# Shaping a minibinder against a short chain dehydrogenase

The starting design is a 67-residue minibinder that meets its target, a short chain dehydrogenase, through an N-terminal loop and two helices. All structures and outcomes here reflect a computer's prediction of the interface, and none is a laboratory measurement.

Target: MTDKGSALIVGVGPGLGVAVARAFAEAGHPVALIGRTDTKLKELAAQLHAEGHTAQAYQADAADPARLRSVLDAAVAELGAPEVLVYNAALARPDTPTGVSPEDWTAGLAVNVVGATVAASHVIPALRGGRGTVLFTGGGFALAPSPVYATLSVGKAALRAYAQALHEDQRDAGVHVTTVTIGGFINAGDDRFDPAAIARVYVELHQHPQDQWQAEHLYA

Starting binder: MRDFKDYSLEELKEIYIKNKKKYKEDFGEDVPDDLNFDFDDFKDDDELRKKLEFTILTIDFYFQYGP

In silico complex, binder last:
């Protein structure tokens, strides 16, 4: 086992999610790549392994609480005690505030909110024993909702509120809880928002001492 | 926070072209059909701009969270 605890990354694809996983792997953490598409996850894990990192793929839909808990347990059993949980999963569909069925509201919130609460609630007891950090990927829609991404905007606002409450609930137990609010467009000509640049922020936040912990980091 | 009012129409076109290419590199396939269009299909620049902004934003979310 390495001398660093595992980093559990929920919501991994070829963009930001794998960049976050790579950044933690470069910092010496074994990484769990958790996401919906098993073949893509295995390809990404193989890439990290070829780069010299410990990385394993775990297939779970964040909207399925039992499956999500099961793969988090498997990752901890195989990669060791957790040190970091990152929740980067989201369902981002174009929709309007009055044009969304109750079923689609429920489906969006299951990924954008409930899955985050399930992952955090499940992993936090093991994080209290060490250098534990929970990071939620946020976005500007939490602060300035979009009328053409209604369910995502509501989900990000709710996730932001959950992260603030969890930060207060857990800081005396030694668990660092922060949302990373990304205020720019990835791959739109501003290098500050390249996935690798954003991913370094997650590692830096994990390394912050307790007197610098804040519930929200605005990366703009 | 960044928004689209800081970009000219020509800059939005350039971002769209780059994002389609990067999407194919990252995901192994073209962007979904509803995000794939010709600029000449639009009768005026305001309609084109709206489509570009929506498409760029949607692809940005795919880079963040996956499709």
């Amino acid at each position: 086992m390495t001398d660093k605890g595992s980093a559990l990354i929920v919501g991994v694809g070829p963009g930001l999610g794998v960049a976050v996983a790579r950044a933690f792997a470069e910092a010496g953490h074994p990484v769990a790549l958790i996401g919906r598409t098993d073949t893509k996850l295995k390809e990404l894990a193989a890439q990290l392994h070829a780069e010299g990192h410990t990385a394993q793929a775990y297939q779970a839909d964040a909207a399925d609480p039992a499956r999500l808990r099961s793969v988090l347990d498997a990752a901890v059993a195989e990669l060791g005690a957790p040190e970091v949980l990152v929740y980067n999963a989201a369902l981002a569909r174009p929709d309007t505030p009055t044009g969304v069925s109750p079923e689609d509201w429920t489906a969006g919130l299951a990924v954008n909110v409930v899955g985050a609460t399930v992952a955090a609630s499940h992993v936090i007891p093991a994080l209290r024993g060490g250098r534990g950090t929970v990071l939620f990927t946020g976005g500007g829609f939490a602060l300035a909702p979009s009328p053409v991404y209604a369910t995502l905007s509501v989900g990000k606002a709710a996730l932001r509120a959950y992260a603030q409450a969890l930060h207060e609930d857990q800081r005396d137990a030694g668990v660092h809880v922060t949302t990373v609010t990304i205020g720019g467009f990835i791959n739109a000509g501003d290098d500050r928002f390249d996935p690798a640049a954003i991913a370094r922020v997650y590692v830096e936040l994990h390394q912050h001492p307790q007197d610098q912990w804040q519930a929200e980091h605005l990366y703009a | 926070m960044r928004d689209f009012k800081d970009y000219s129409l020509e800059e939005l076109k350039e971002i769209y072209i780059k994002n389609k290419k990067k999407y194919k590199e990252d995901f192994g396939e073209d962007v979904p059909d509803d995000l794939n269009f010709d600029f000449d299909d639009f009768k005026d620049d305001d309609e084109l701009r709206k489509k570009l902004e929506f498409t760029i934003l949607t692809i940005d979310f795919y880079f963040q969270y996956g499709p």

The binder's N-terminal loop and helix 1 lie along the target loop running from G183 to A188. Helix 2 sets L57 and F61 against the target's F141 and Y149, and Y65 against its N88, A90 and K156. Each trial makes substitutions in the binder and is compared with the working design, the best one so far.

## The N-terminal loop and helix 2

Trial 1, F4M, is predicted to be neutral. Methionine rests on the target's F185 as phenylalanine does, suggesting that this contact does not require a ring. F4 stays.

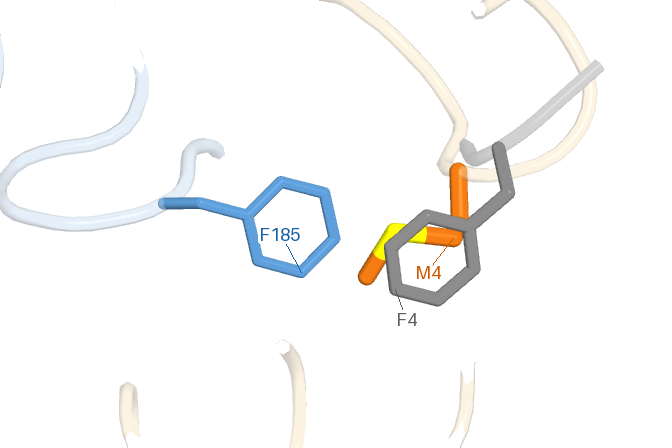
F4M beside target F185, with the old side chain gray, the new one orange and the target's residues blue. Throughout, dashed lines are the polar contacts of just the one model drawn; some don't hold up in repeat predictions, and the text doesn't count them.

Trial 2, Q64L, leaves the modelled interaction about the same and is not kept. Leucine retains the contact with target I186 and adds one with L16. The hydrogen bond to target N88 comes from the binder's backbone and survives the swap.

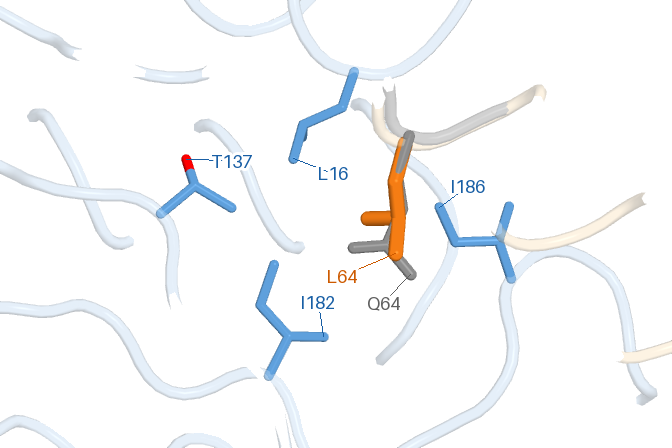
Q64L with target L16, T137, I182 and I186.

Trial 3, L57R+F63L+Y65F+P67A, comes out behind in the prediction, with no reliable placement on the target. It puts a charge against the target's aromatic F141 and Y149, shrinks the side chain beside I186, and removes the hydroxyl available to K156. Any of these could contribute, while P67 only grazes target R36.

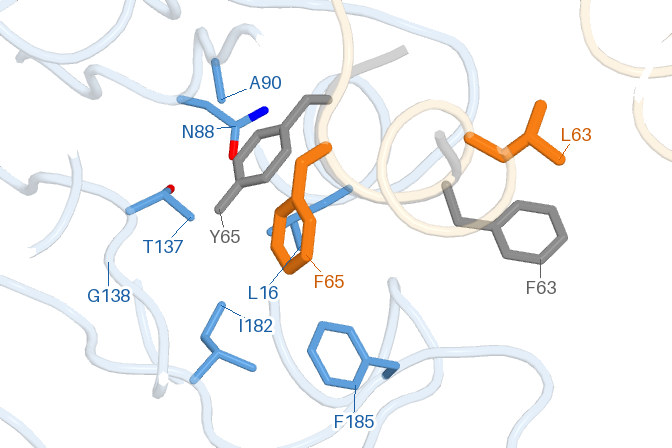
Y65F and F63L near target L16, N88, A90, T137, G138, I182 and F185.

Trial 4, Y7L+F27Y+D60L+Q64V, is predicted to be deleterious, and its binding position is also uncertain. Leucine cannot reproduce D60's hydrogen bond to the backbone of target I186, and tyrosine adds a polar group to the ring lying on target P14. The individual effects cannot be separated here.

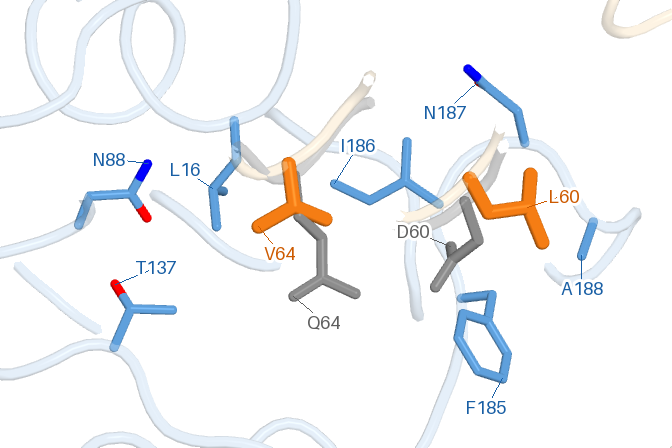
Q64V and D60L near target L16, N88, T137, F185, I186, N187 and A188.

Trial 5, Y7L alone, is expected to give a weaker binder, so this substitution could account for the previous result. Y7 only brushes target F185, and the variant has no dependable pose, leaving the loss unexplained by contacts. The tyrosine may help hold the binder's own loop in shape.

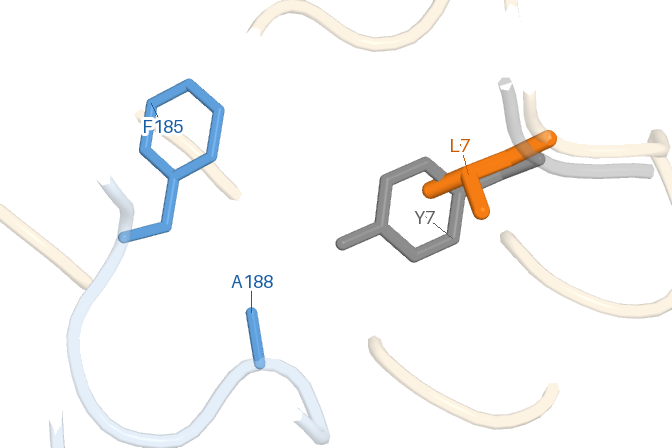
Y7L beside target F185 and A188.

In trial 6, D3N+L57K, the modelled interaction gets much weaker, and no clear pose emerges. D3 is marginal to the interface, whereas L57 sits on the target's F141 and Y149. Burying a charge there is the likelier cause, in keeping with the variant carrying L57R, though neither change is tested alone.

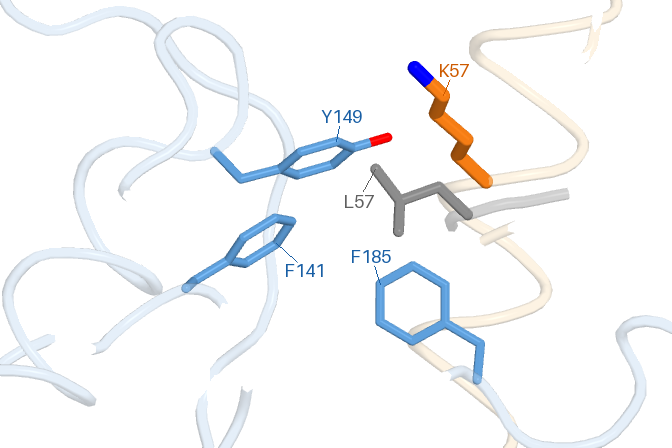
L57K near target F141, Y149 and F185.

Trial 7, R2K+D26E, is predicted to bind more weakly. R2 lies on target F185 and forms a backbone hydrogen bond with G183, but lysine makes only glancing contact with either. E26 gains packing on target P14 and a salt bridge to K40, so the loosened N-terminal loop seems the more probable source of the loss.

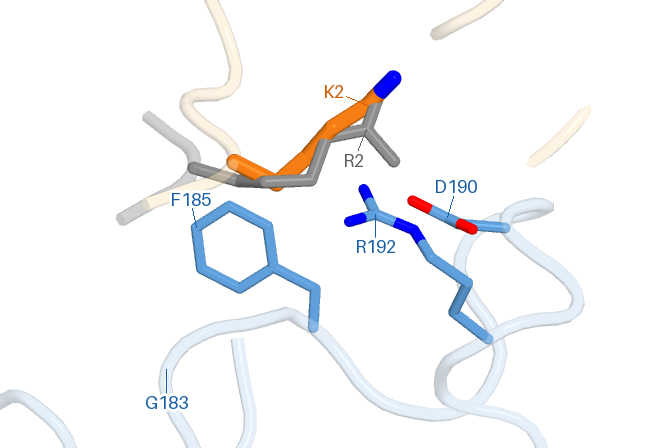
R2K with target G183, F185, D190 and R192.

Trial 8, R2E+F27Y, also falls behind in the prediction, without a trustworthy pose. Glutamate reverses the charge near target D190 and lacks arginine's flat guanidinium group, which suits an aromatic neighbor such as F185. The added hydroxyl near target P14 may share the blame.

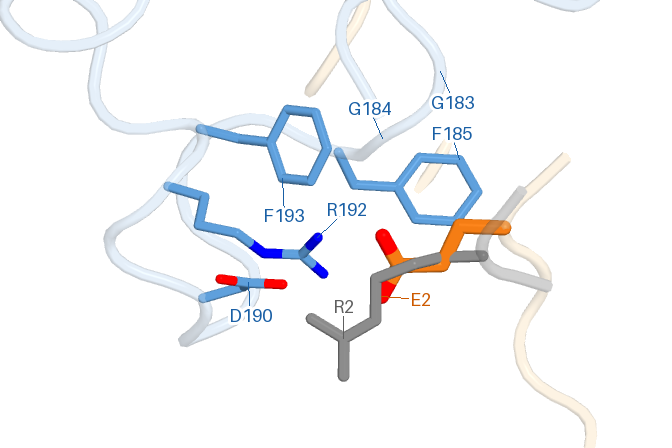
R2E near target G183, G184, F185, D190, R192 and F193.

Trial 9, F54M+Y65F, makes no clear difference to predicted binding and is set aside. M54 keeps the contact with target P94 and reaches V148 and Y149, while binder L57 picks up target F185. F65 stays on target A90 and K156 but loses the N88 contact and the hydrogen bond to K156. That bond may be dispensable, or the new packing may offset it.

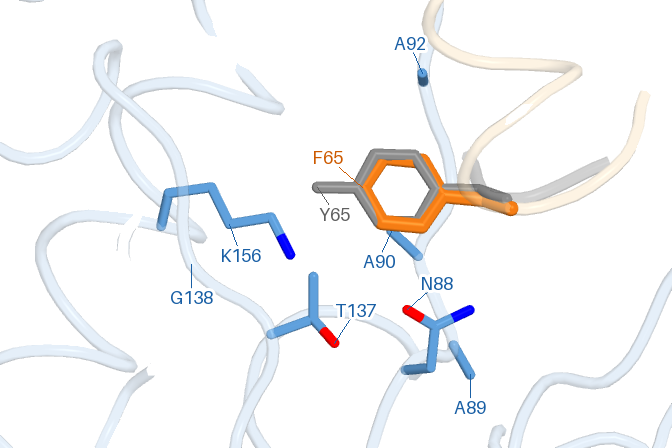
Y65F with target N88, A89, A90, A92, T137, G138 and K156.

Trial 10, M1E+R2K+L57K+Q64K, is predicted to be strongly deleterious and cannot be placed with confidence. It puts charges where M1 meets the target's G140 and G183, L57 meets F141 and Y149, and Q64 meets I186. Stripping water from charged groups is costly without an opposite charge to receive them, a plausible explanation for the set as a whole.

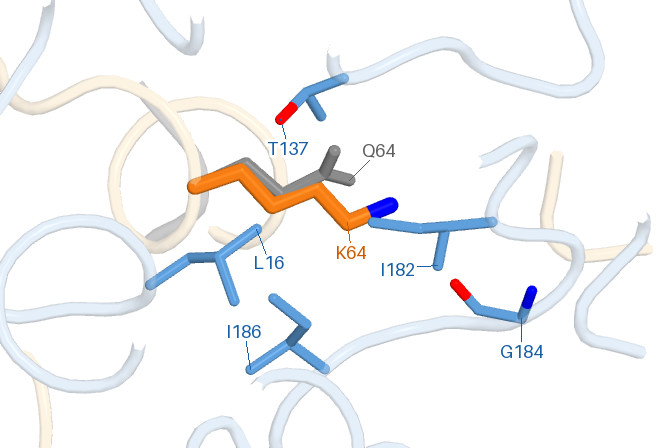
Q64K, laid onto the earlier design's pose, near target L16, T137, I182, G184 and I186.

## Helix 1 and the tip of helix 2

Trial 11, I15M+Y65S, comes out far ahead in the prediction and becomes the working design. The longer, unbranched M15 keeps the contact with target A188 and extends to F185. S65 gives up target K156 but stays on A90 and hydrogen bonds to the backbone of N88, while binder F54 gains target Y149. Either substitution, or both, could supply the gain.

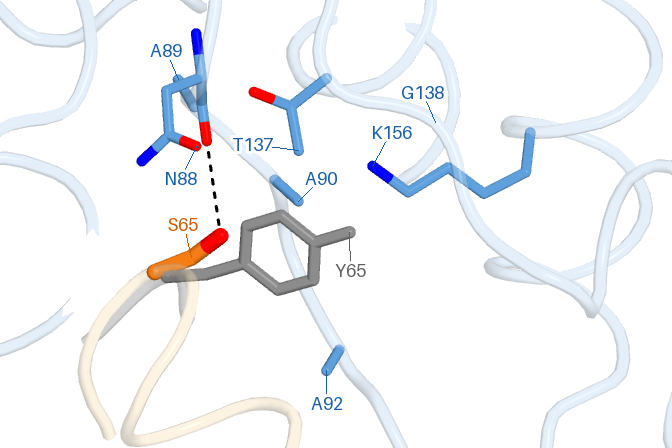
Y65S with target N88, A89, A90, A92, T137, G138 and K156.

Trial 12, F63H, is expected to produce a much weaker binder. Histidine keeps the backbone hydrogen bond to target L16, touches G15 and adds a hydrogen bond to N187, and binder D60 and S65 gain contacts too. Yet position 63 no longer packs on target I186. A nonpolar ring on that isoleucine appears to be worth more than the extra polar contacts.

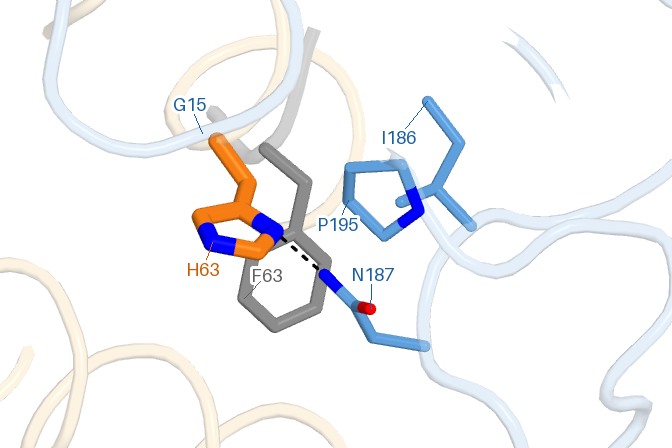
F63H with target G15, I186, N187 and P195.

With N19Q in trial 13, the modelled interaction gets stronger, and the substitution joins the working design. Asparagine only skims the target from I186 to A188. Glutamine, one methylene longer, hydrogen bonds to the backbone of I186 and lies against A188, so added reach is the likely benefit.

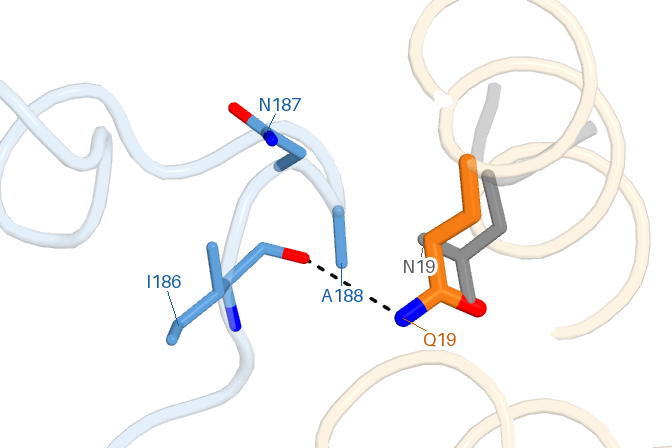
N19Q with target I186, N187 and A188.

Trial 14, K18N+D60N, is predicted to be neutral and is not carried forward. N18 keeps the contact with target G189 and adds A188. N60 loses its packing on target F185 but preserves the hydrogen bond to the I186 backbone, which evidently needs no negative charge. Binder R2 also reaches target F193.

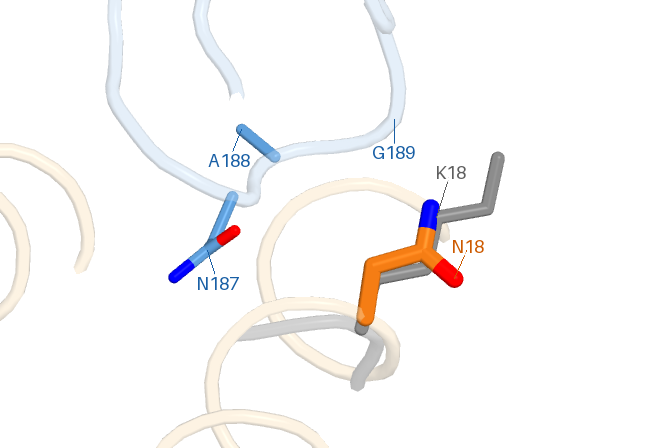
K18N with target N187, A188 and G189.

## Helix 2 and its flanking contacts

Trial 15, D60N+F61L+Q64A+S65Y, is predicted to bind more tightly, and all four substitutions enter the working design. N60 and L61 keep their predecessors' partners, and binder R2 gains target F193. A64 retains the backbone hydrogen bond to target N88 but gives up T137. The restored Y65 now contacts T137 along with the target's N88, A90 and K156, and hydrogen bonds to K156. A smaller neighbor may let the tyrosine settle better, although no variant isolates that pairing.

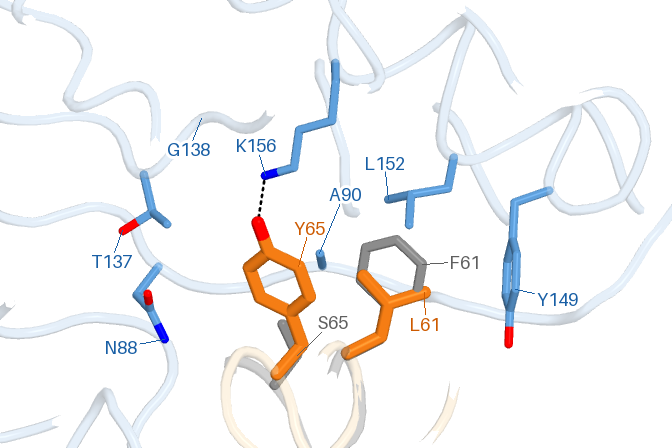
S65Y and F61L with target N88, A90, T137, G138, Y149, L152 and K156.

Trial 16, L61F, leaves predicted binding essentially unchanged, so L61 stays. Both side chains contact the target's A92, F141, Y149 and L152. This pocket seems to accept either hydrophobic shape, which makes F61L an unlikely source of the preceding gain.

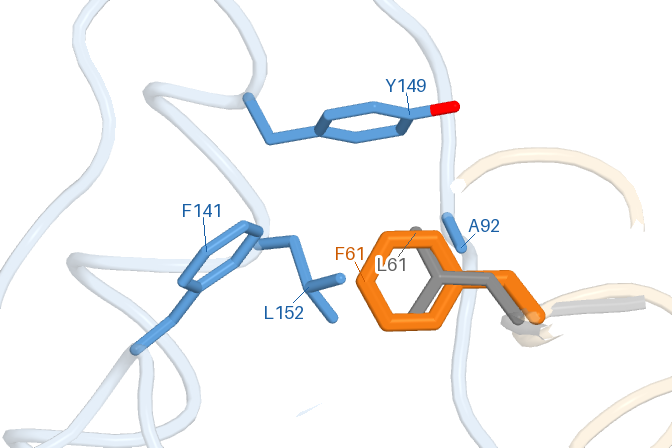
L61F with target A92, F141, Y149 and L152.

Trial 17, M1F+Q19M, comes out level in the prediction and is not adopted. F1 extends its packing to target L143, T181 and A220, and binder Y7 settles on F185. Meanwhile, M19 loses the hydrogen bonds to target I186 and N187, and binder K18 leaves G189. The gains and losses may cancel.

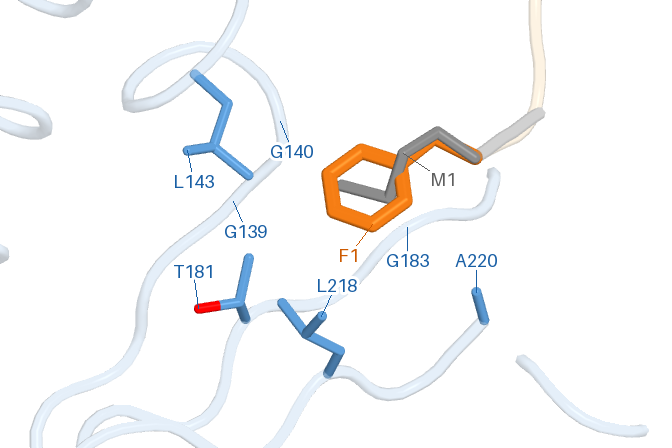
M1F with target G139, G140, L143, T181, G183, L218 and A220.

Trial 18, D26Y+F63W, is predicted to bind far more weakly. W63 keeps phenylalanine's contacts and adds target G15, while Y26 reaches target P195. However, binder Q19 loses its hydrogen bond to the I186 backbone. The extra bulk may displace this part of the interface, but either substitution could be responsible.

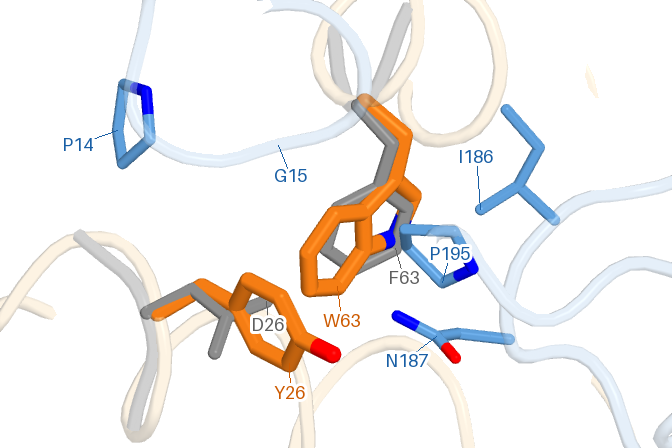
F63W and D26Y with target P14, G15, I186, N187 and P195.

## The assembled interface

The best design overall comes from trial 15 and differs from the start by I15M+N19Q+D60N+F61L+Q64A. Its interface is modelled with confidence, and it is expected to be a much stronger binder than the starting design.

Final binder: MRDFKDYSLEELKEMYIKQKKKYKEDFGEDVPDDLNFDFDDFKDDDELRKKLEFTILTINLYFAYGP

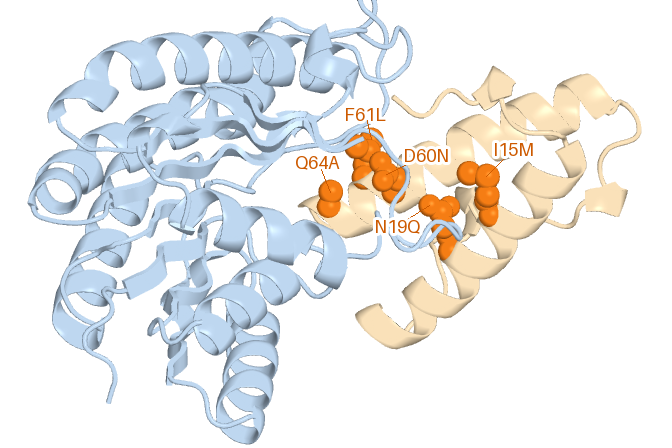
The final complex, with the target pale blue, the binder pale orange and the side chains that differ from the start as orange spheres.

The predictions favor a binder that grips the target loop from G183 to G189 with both packing and hydrogen bonds. Binder R2, F4 and M15 gather around target F185, with R2 also forming a salt bridge to D190. Q19 and either aspartate or asparagine at position 60 bond to the target's I186 backbone. Phenylalanine is the preferred residue tried at position 63, and Y7 is worth keeping despite its slight contact.

Along helix 2, the predictions favor leucine at position 57 and leucine or phenylalanine at 61, against the target's F141 and Y149. Position 64 bonds through its backbone and can be small. Position 65 appears in improved designs as serine beside Q64 and as tyrosine beside A64. The changes to avoid are histidine at 63 and leucine at 7 and, on the less certain evidence of combined substitutions, a charge at 57, replacement of R2, and extra bulk at 26 and 63 together.